Side-chain replacements in an antibody Fv modelled against acylphosphatase

The target is acylphosphatase from Rhodococcus jostii: MERMTAWVHGFVQGVGFRWWTRARALELGLVGYAANQKDGRVLVIAEGPRDKLETLLTLLRSGDTPGAVDLVVEQWDSARGDLTGFVER

The starting binder is an antibody Fv with heavy and light variable domains: VH: EVQLLESGGGLVQPGGSLRLSCAASGFTFSDYPMSWVRQAPGKGLEWVSSINQDGSYIYYADSVKGRFTISRDNSKNTLYLQMNSLRAEDTAVYYCARLADSDDDGSDGFDVWGQGTTVTVSS VL: QAVLTQPASLSASPGASASLTCTLRSGINVGKKIIYWYQQKPGSPPQYLLRYLDDLFKQQGSGVPSRFSGSKDASANAGILLISGLQSEDEADYYCMIFHGKDAVFGGGTKLTVL

In silico complex, binder last:
């Protein structure tokens, strides 16, 4: 069980990106959240099996998201285990 | 109370230029991405351009790319569309629209629209 | 082929239901897209009605009556706007929209007539 922190840069606010991300994460059995940032980015925090997290990361980079993703910067950690469900913040 | 008000429309010859403005009030303008959406007479809606909160990401429909420039002045709560090299097919009502993606407010997509300003390109 | 295709017109009686379709181009899977719906009355700007991804991920616009609802027909690759208990004020143009990469893409619109 691992934790992915992904900073999503692009035109990703106002276009349903957090909603889309939540839907994909729930399909993968991941817990965490997607949060709009004041600087226009979306922060994605997800915990689960590494292969499912890597699938989510691939989806974020796929060009099939709402909006236009420019860059995703990811960081990997051990899961903290303090998250339930996947929510939009 | 949330309002968008377009201005700057008018009659112009092909090849001419116009600058549209959209005055925003009743919300924190700098927190929201903005778009222009147009509607030709008797026709449907066509997305024209979008700009994010600080102007760092800007996108255009292929039909206007290279001719139109979207910009914003967050200190004046105003969105702009500079239209150059105008063609007859640019004739439309131009709407200013706010993009919202807040679950707390129940808003999403193009949630607030202005009344529109009419651009007529005719010789 | 247009990205989104809507029938140009539809008629239904007061009190009946209308089912407005929004068909996505081949190669775009309706199951993966959030479908947005807008209502436009003559002389007015469009107004947001609702969005629909699936039964767990759907949202009604503020003040939009519950007789408006979204769904999808996967076999037809289409989003659907259902309007039940039709009233005369429902007579309007209806547009579907998706975000498709950097683009916001609208359907051609359906003129709903309530006879």
């Amino acid at each position: 069980m691992e934790r992915m922190t992904a900073w999503v840069h692009g035109f990703v606010q106002g276009v349903g990106f957090r909603w889309w991300t939540r839907a994909r994460a729930l399909e993968l059995g991941l817990v965490g959240y997607a949060a709009n940032q004041k600087d226009g980015r979306v922060l994605v925090i997800a915990e689960g099996p590494r292969d499912k997290l890597e699938t989510l990361l691939t989806l974020l980079r796929s060009g099939d998201t709402p909006g236009a993703v420019d860059l995703v910067v990811e960081q990997w950690d051990s899961a903290r285990g303090d998250l339930t469900g996947f929510v939009e913040r | 109370e949330v309002q968008l008000l377009e201005s700057g429309g008018g009659l112009v010859q092909p090849g001419g230029s116009l600058r549209l403005s959209c005055a925003a009030s009743g919300f924190t303008f700098s927190d929201y991405p903005m778009s222009w959406v147009r509607q030709a007479p008797g026709k449907g809606l066509e997305w024209v351009s979008s700009i994010n909160q600080d102007g760092s990401y800007i996108y255009y429909a292929d039909s206007v790319k290279g001719r139109f420039t979207i910009s914003r002045d967050n200190s004046k709560n105003t969105l702009y569309l500079q239209m150059n090299s105008l063609r007859a097919e640019d004739t439309a009502v131009y709407y200013c629209a706010r993009l919202a993606d807040s679950d707390d407010d129940g808003s999403d997509g193009f949630d607030v629209w202005g009344q529109g300003t009419t651009v007529t390109v005719s010789s | 082929q247009a990205v989104l295709t809507q029938p140009a017109s539809l008629s239904a009686s007061p009190g009946a239901s209308a089912s407005l379709t929004c068909t996505l181009r081949s190669g775009i899977n309706v199951g993966k897209k959030i479908i947005y719906w807008y209502q436009q009355k003559p002389g007015s700007p469009p107004q947001y009605l609702l969005r629909y991804l699936d039964d767990l991920f759907k949202q009604q616009g503020s003040g939009v009556p519950s007789r408006f609802s979204g769904s999808k027909d996967a076999s037809a690759n289409a989003g659907i706007l259902l309007i039940s208990g039709l009233q005369s004020e429902d007579e309007a143009d209806y547009y579907c929209m998706i975000f498709h990469g950097k683009d916001a893409v609208f359907g051609g619109g359906t003129k709903l007539t309530v006879l």

In the starting model, the heavy chain gathers around target F11 and the loop that follows it, from Q13 onward. The light chain meets the target helix bearing W19 and also reaches target V15 and G67. Residues are numbered sequentially along each chain, not by an antibody convention. All structures and outcomes here come from prediction, and none has been measured. Each candidate is compared with the template, the best design up to that point.

The first candidate combines heavy L99H with light F57L and F99R, and is computed to be probably unfavorable. Heavy H99 and light R99 both gain hydrogen bonds to the backbone of target G14. In CDR-L2, however, light F57 lies against target W19, R22, A23 and L26, whereas leucine reaches only W19 and R22. Reduced coverage of the helix may outweigh the new bonds, though the effects cannot be separated.

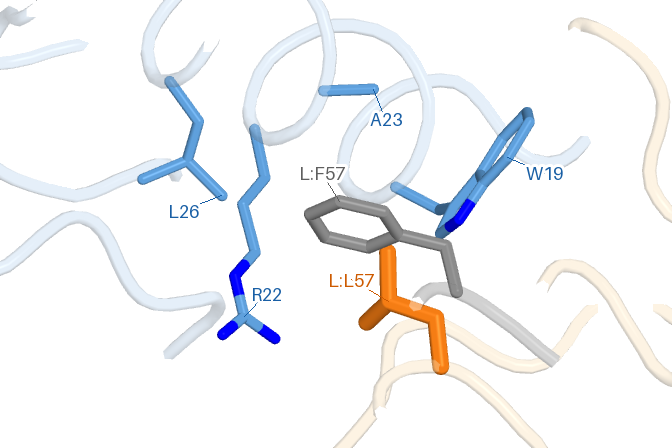
Light F57L, with the old side chain in gray, the new in orange, and target W19, R22, A23 and L26 in blue. Dashes in these pictures mark polar contacts in a single prediction; the description keeps to bonds found in a majority of the models.

Heavy L99Q with light I34V is predicted to destabilize the complex. The glutamine, in CDR-H3, keeps leucine's contacts with target F11 and G14 and adds a hydrogen bond to the G14 backbone, while the smaller valine still touches target W19. Heavy Y57 and Y59 lose their packing against target D70 and A68, respectively, which may contribute to the cost.

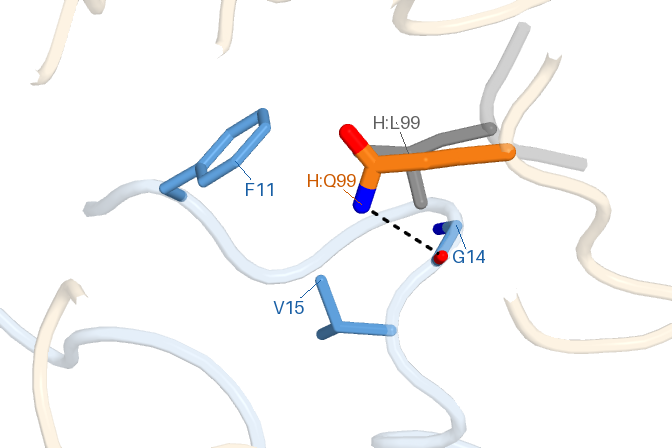
Heavy L99Q beside target F11, G14 and V15.

Heavy D103A, also in CDR-H3, is computed to be probably unfavorable. Alanine removes a negative charge close to target E88 and touches target R89 instead. Relief of repulsion should help, but heavy L99 and D101 both lose contact with target G14, suggesting that adjustments in the loop offset it.

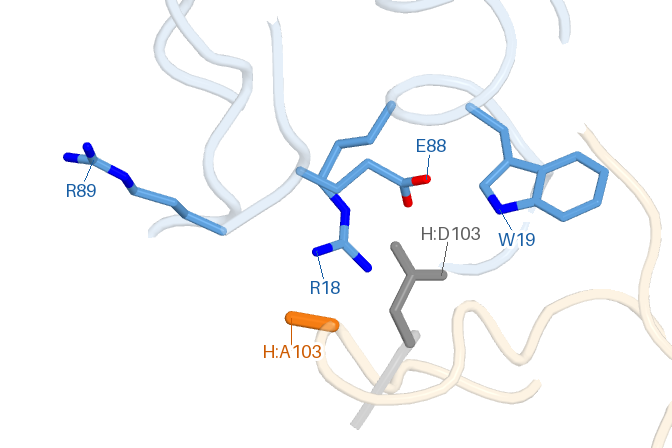
Heavy D103A with target R18, W19, E88 and R89.

Heavy L99N is predicted to stabilize the complex, and this candidate becomes the template. Asparagine gives up leucine's contact with target F11, stays against G14 and hydrogen-bonds to its backbone. Glycine leaves its main chain accessible, and a short amide appears to suit it. Histidine and glutamine form such a bond too, so either fit matters or their accompanying replacements mask a benefit.

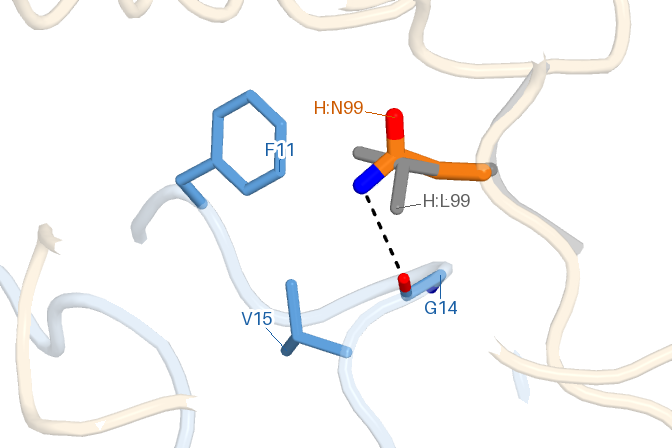
Heavy L99N next to target F11, G14 and V15.

In CDR-H2, heavy N52S with heavy D54N is computed to be strongly unfavorable. Heavy N52 rests on target F11, whereas serine only grazes target D39 and G40. Heavy position 54, previously without a stable partner, now meets D39. The binder shifts, heavy P33 and Y57 lose their packing against F11, and Y57 loses its hydrogen bond to target D70. Disruption around F11 is a plausible cause.

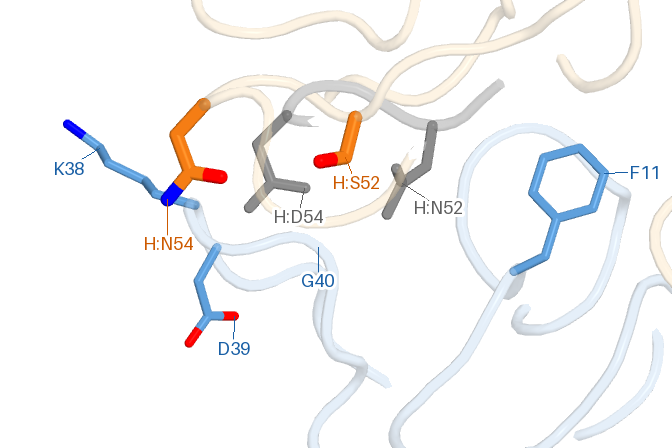
Heavy N52S and D54N with target F11, K38, D39 and G40.

Pairing heavy S102D with light R51W is computed to be favorable, and both enter the template. Heavy position 102 only brushes target R18 before and after. Light position 51, in the framework, lies against target W19 as either arginine or tryptophan, while light L53 loses its contact with W19. These contacts do not explain the gain.

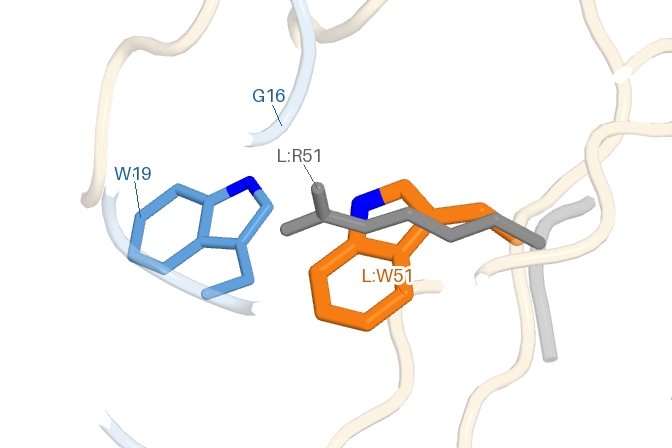
Light R51W near target G16 and W19.

Light K32R, W51R and D54S together are predicted to stabilize the complex slightly, giving a new template with arginine restored at light 51. In CDR-L1, light R32 gives up lysine's salt bridge to target E27, but makes a backbone hydrogen bond with target W20 and lies against target R24 despite their like charges. Light R51 still touches target W19, and light 54 has no lasting contact in either form. Nearby, light K33 gains a salt bridge to target D64, while heavy D101 trades several polar contacts for a bond to the target G16 backbone. No single replacement can be credited.

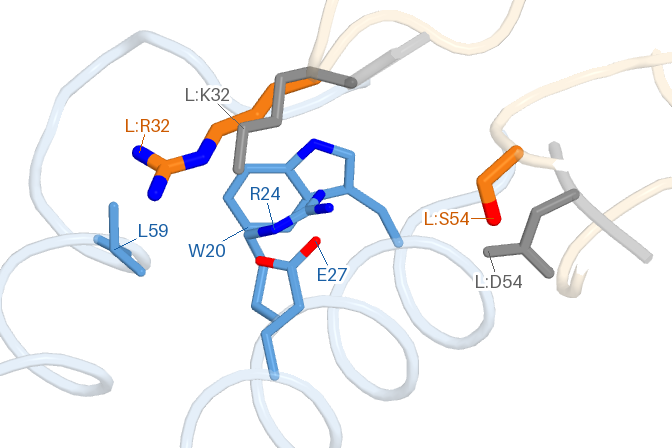
Light K32R and D54S with target W20, R24, E27 and L59.

For heavy N99H with light F57Y, the prediction is a large destabilization. Histidine keeps the bond to target G14 and adds contact with F11, and tyrosine covers the same helix residues as phenylalanine. Heavy D101, however, loses its hold on target G14 and G16. The bulkier histidine may disturb CDR-H3, or the added hydroxyl may be poorly accommodated against the helix.

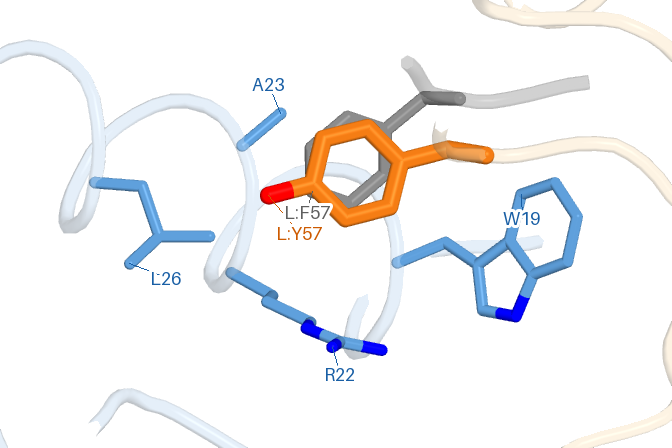
Light F57Y against target W19, R22, A23 and L26.

Heavy Y57L is computed to be unfavorable. Leucine preserves this CDR-H2 position's contacts with target G10 and F11, but loses both the packing and the hydrogen bond to target D70. The bond from heavy N99 to target G14 also disappears. The site seems to benefit from tyrosine's reach and its polar tip.

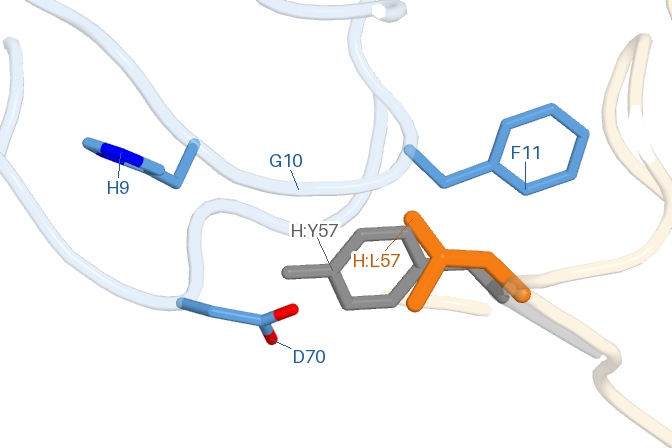
Heavy Y57L with target H9, G10, F11 and D70.

Heavy N99M with light F99M leaves predicted stability about the same, and the template stands. Heavy M99 exchanges the interactions with target G14 for packing against F11. Light M99, in CDR-L3, retains target P66 but loses V15. New nonpolar contact may compensate for these losses, and the heavy 99 hydrogen bond appears dispensable in this pairing.

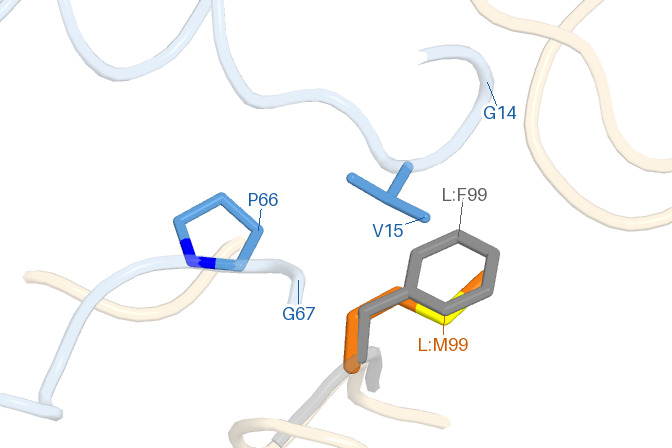
Light F99M beside target G14, V15, P66 and G67.

On its own, light F99R is predicted to destabilize the complex greatly. Arginine still touches target V15 and P66 and adds a hydrogen bond to the G14 backbone, but heavy N99 loses its own bond there and heavy Y57 leaves target F11. A charge is probably costly in this nonpolar patch, and arginine may also compete with the heavy chain for G14.

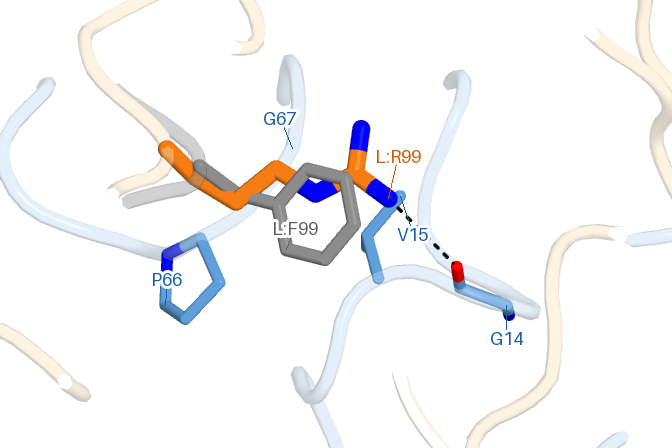
Light F99R among target G14, V15, P66 and G67.

Light R51M is computed to be roughly neutral and is not retained. Methionine rests on target W19 as arginine does, while heavy D101 exchanges target G16 for polar contacts with G14, R18 and N36. Arginine, tryptophan and methionine all reach W19 from this position, and a positive charge does not seem necessary.

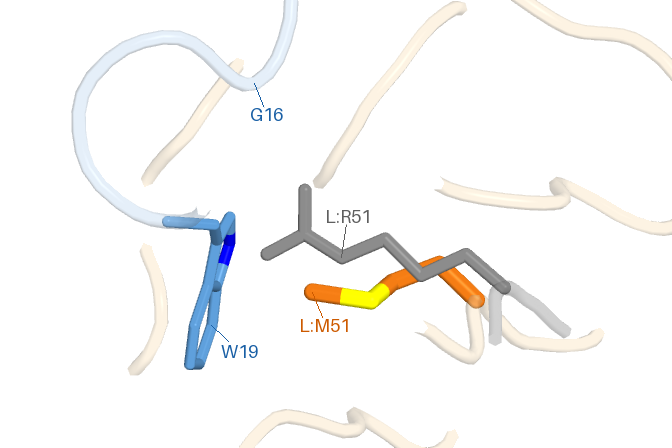
Light R51M with target G16 and W19.

A candidate carrying heavy N52S, heavy D103R and light K102Y is predicted to destabilize the complex. Heavy S52 keeps the contact with target F11 this time, heavy R103 replaces repulsion from target E88 with a hydrogen bond to its backbone, and light Y102 settles against target A68, which lysine scarcely reaches. Heavy Y57 and Y59, though, lose F11 and A68, respectively, which may outweigh the local gains.

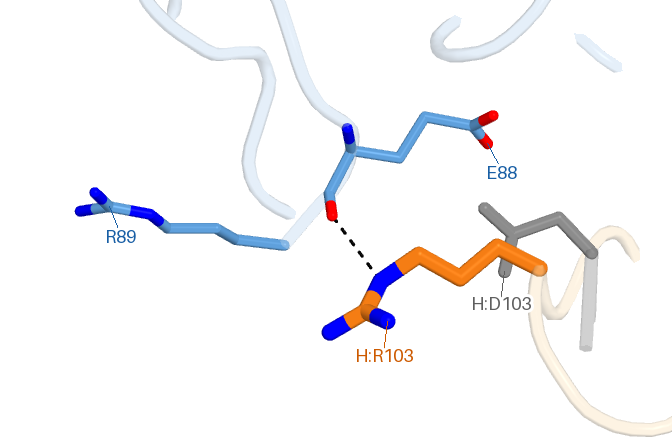
Heavy D103R near target E88 and R89.

Heavy I51V with heavy D103N makes little computed difference, and neither is kept. Heavy position 51 has only marginal contact with target F11 in either form. Heavy N103 turns the like-charge approach to target E88 into a hydrogen bond, but heavy N99 loses its bond to target G14, and the changes may cancel.

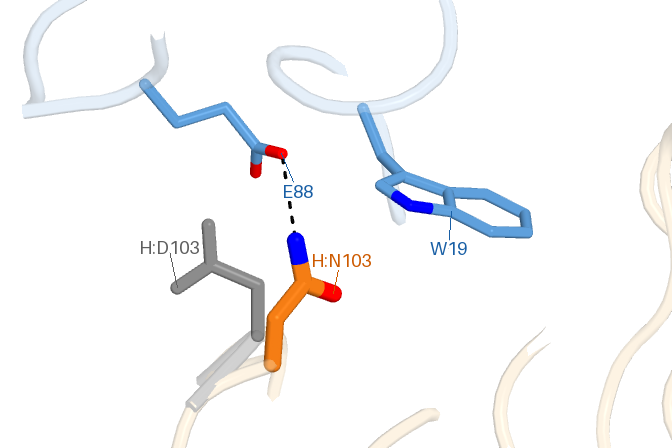
Heavy D103N with target W19 and E88.

The best design overall carries heavy L99N and S102D with light K32R and D54S, and is computed to be far more favorable than the start. Its sequence is: VH: EVQLLESGGGLVQPGGSLRLSCAASGFTFSDYPMSWVRQAPGKGLEWVSSINQDGSYIYYADSVKGRFTISRDNSKNTLYLQMNSLRAEDTAVYYCARNADDDDDGSDGFDVWGQGTTVTVSS VL: QAVLTQPASLSASPGASASLTCTLRSGINVGRKIIYWYQQKPGSPPQYLLRYLSDLFKQQGSGVPSRFSGSKDASANAGILLISGLQSEDEADYYCMIFHGKDAVFGGGTKLTVL

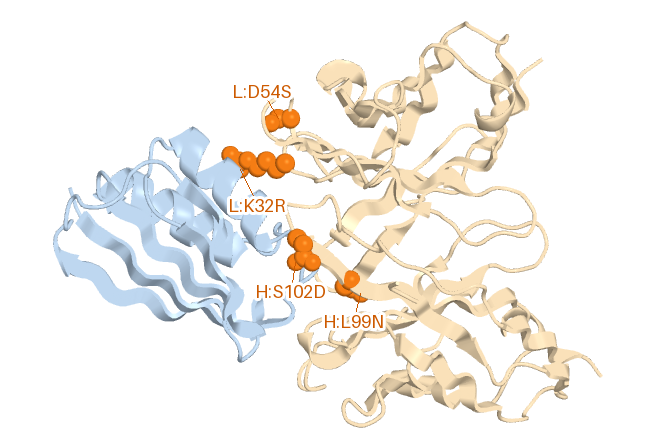
The whole final complex, with the target in pale blue, the binder in pale orange and the side chains that differ from the start as orange spheres.

Against this target, the predictions favor a binder that encloses target F11 with heavy P33, S50, N52, Y57 and Y59, with the tyrosine at heavy 57 also reaching target D70. Along the target loop at G14 and G16, they favor short polar side chains that can bond to exposed backbone, as heavy N99 and D101 do. Asparagine at heavy 99 is the only gain traced to a single replacement. On the light chain, the preferred surface is largely nonpolar, with F99 against target V15 and P66, and light I34, L53 and F57 around target W19. Light 51 accepts several large side chains, and light R32 and K33 supply polar contacts with target W20 and D64.

The predictions argue against arginine at light 99 and leucine at heavy 57. Serine at heavy 52, histidine or glutamine at heavy 99, and leucine or tyrosine at light 57 are also suspect, though they appear only in combinations. No candidate that removes the negative charge at heavy 103 improves on its template, and an added hydrogen bond is not expected to help when it costs the packing of the heavy tyrosines around target F11.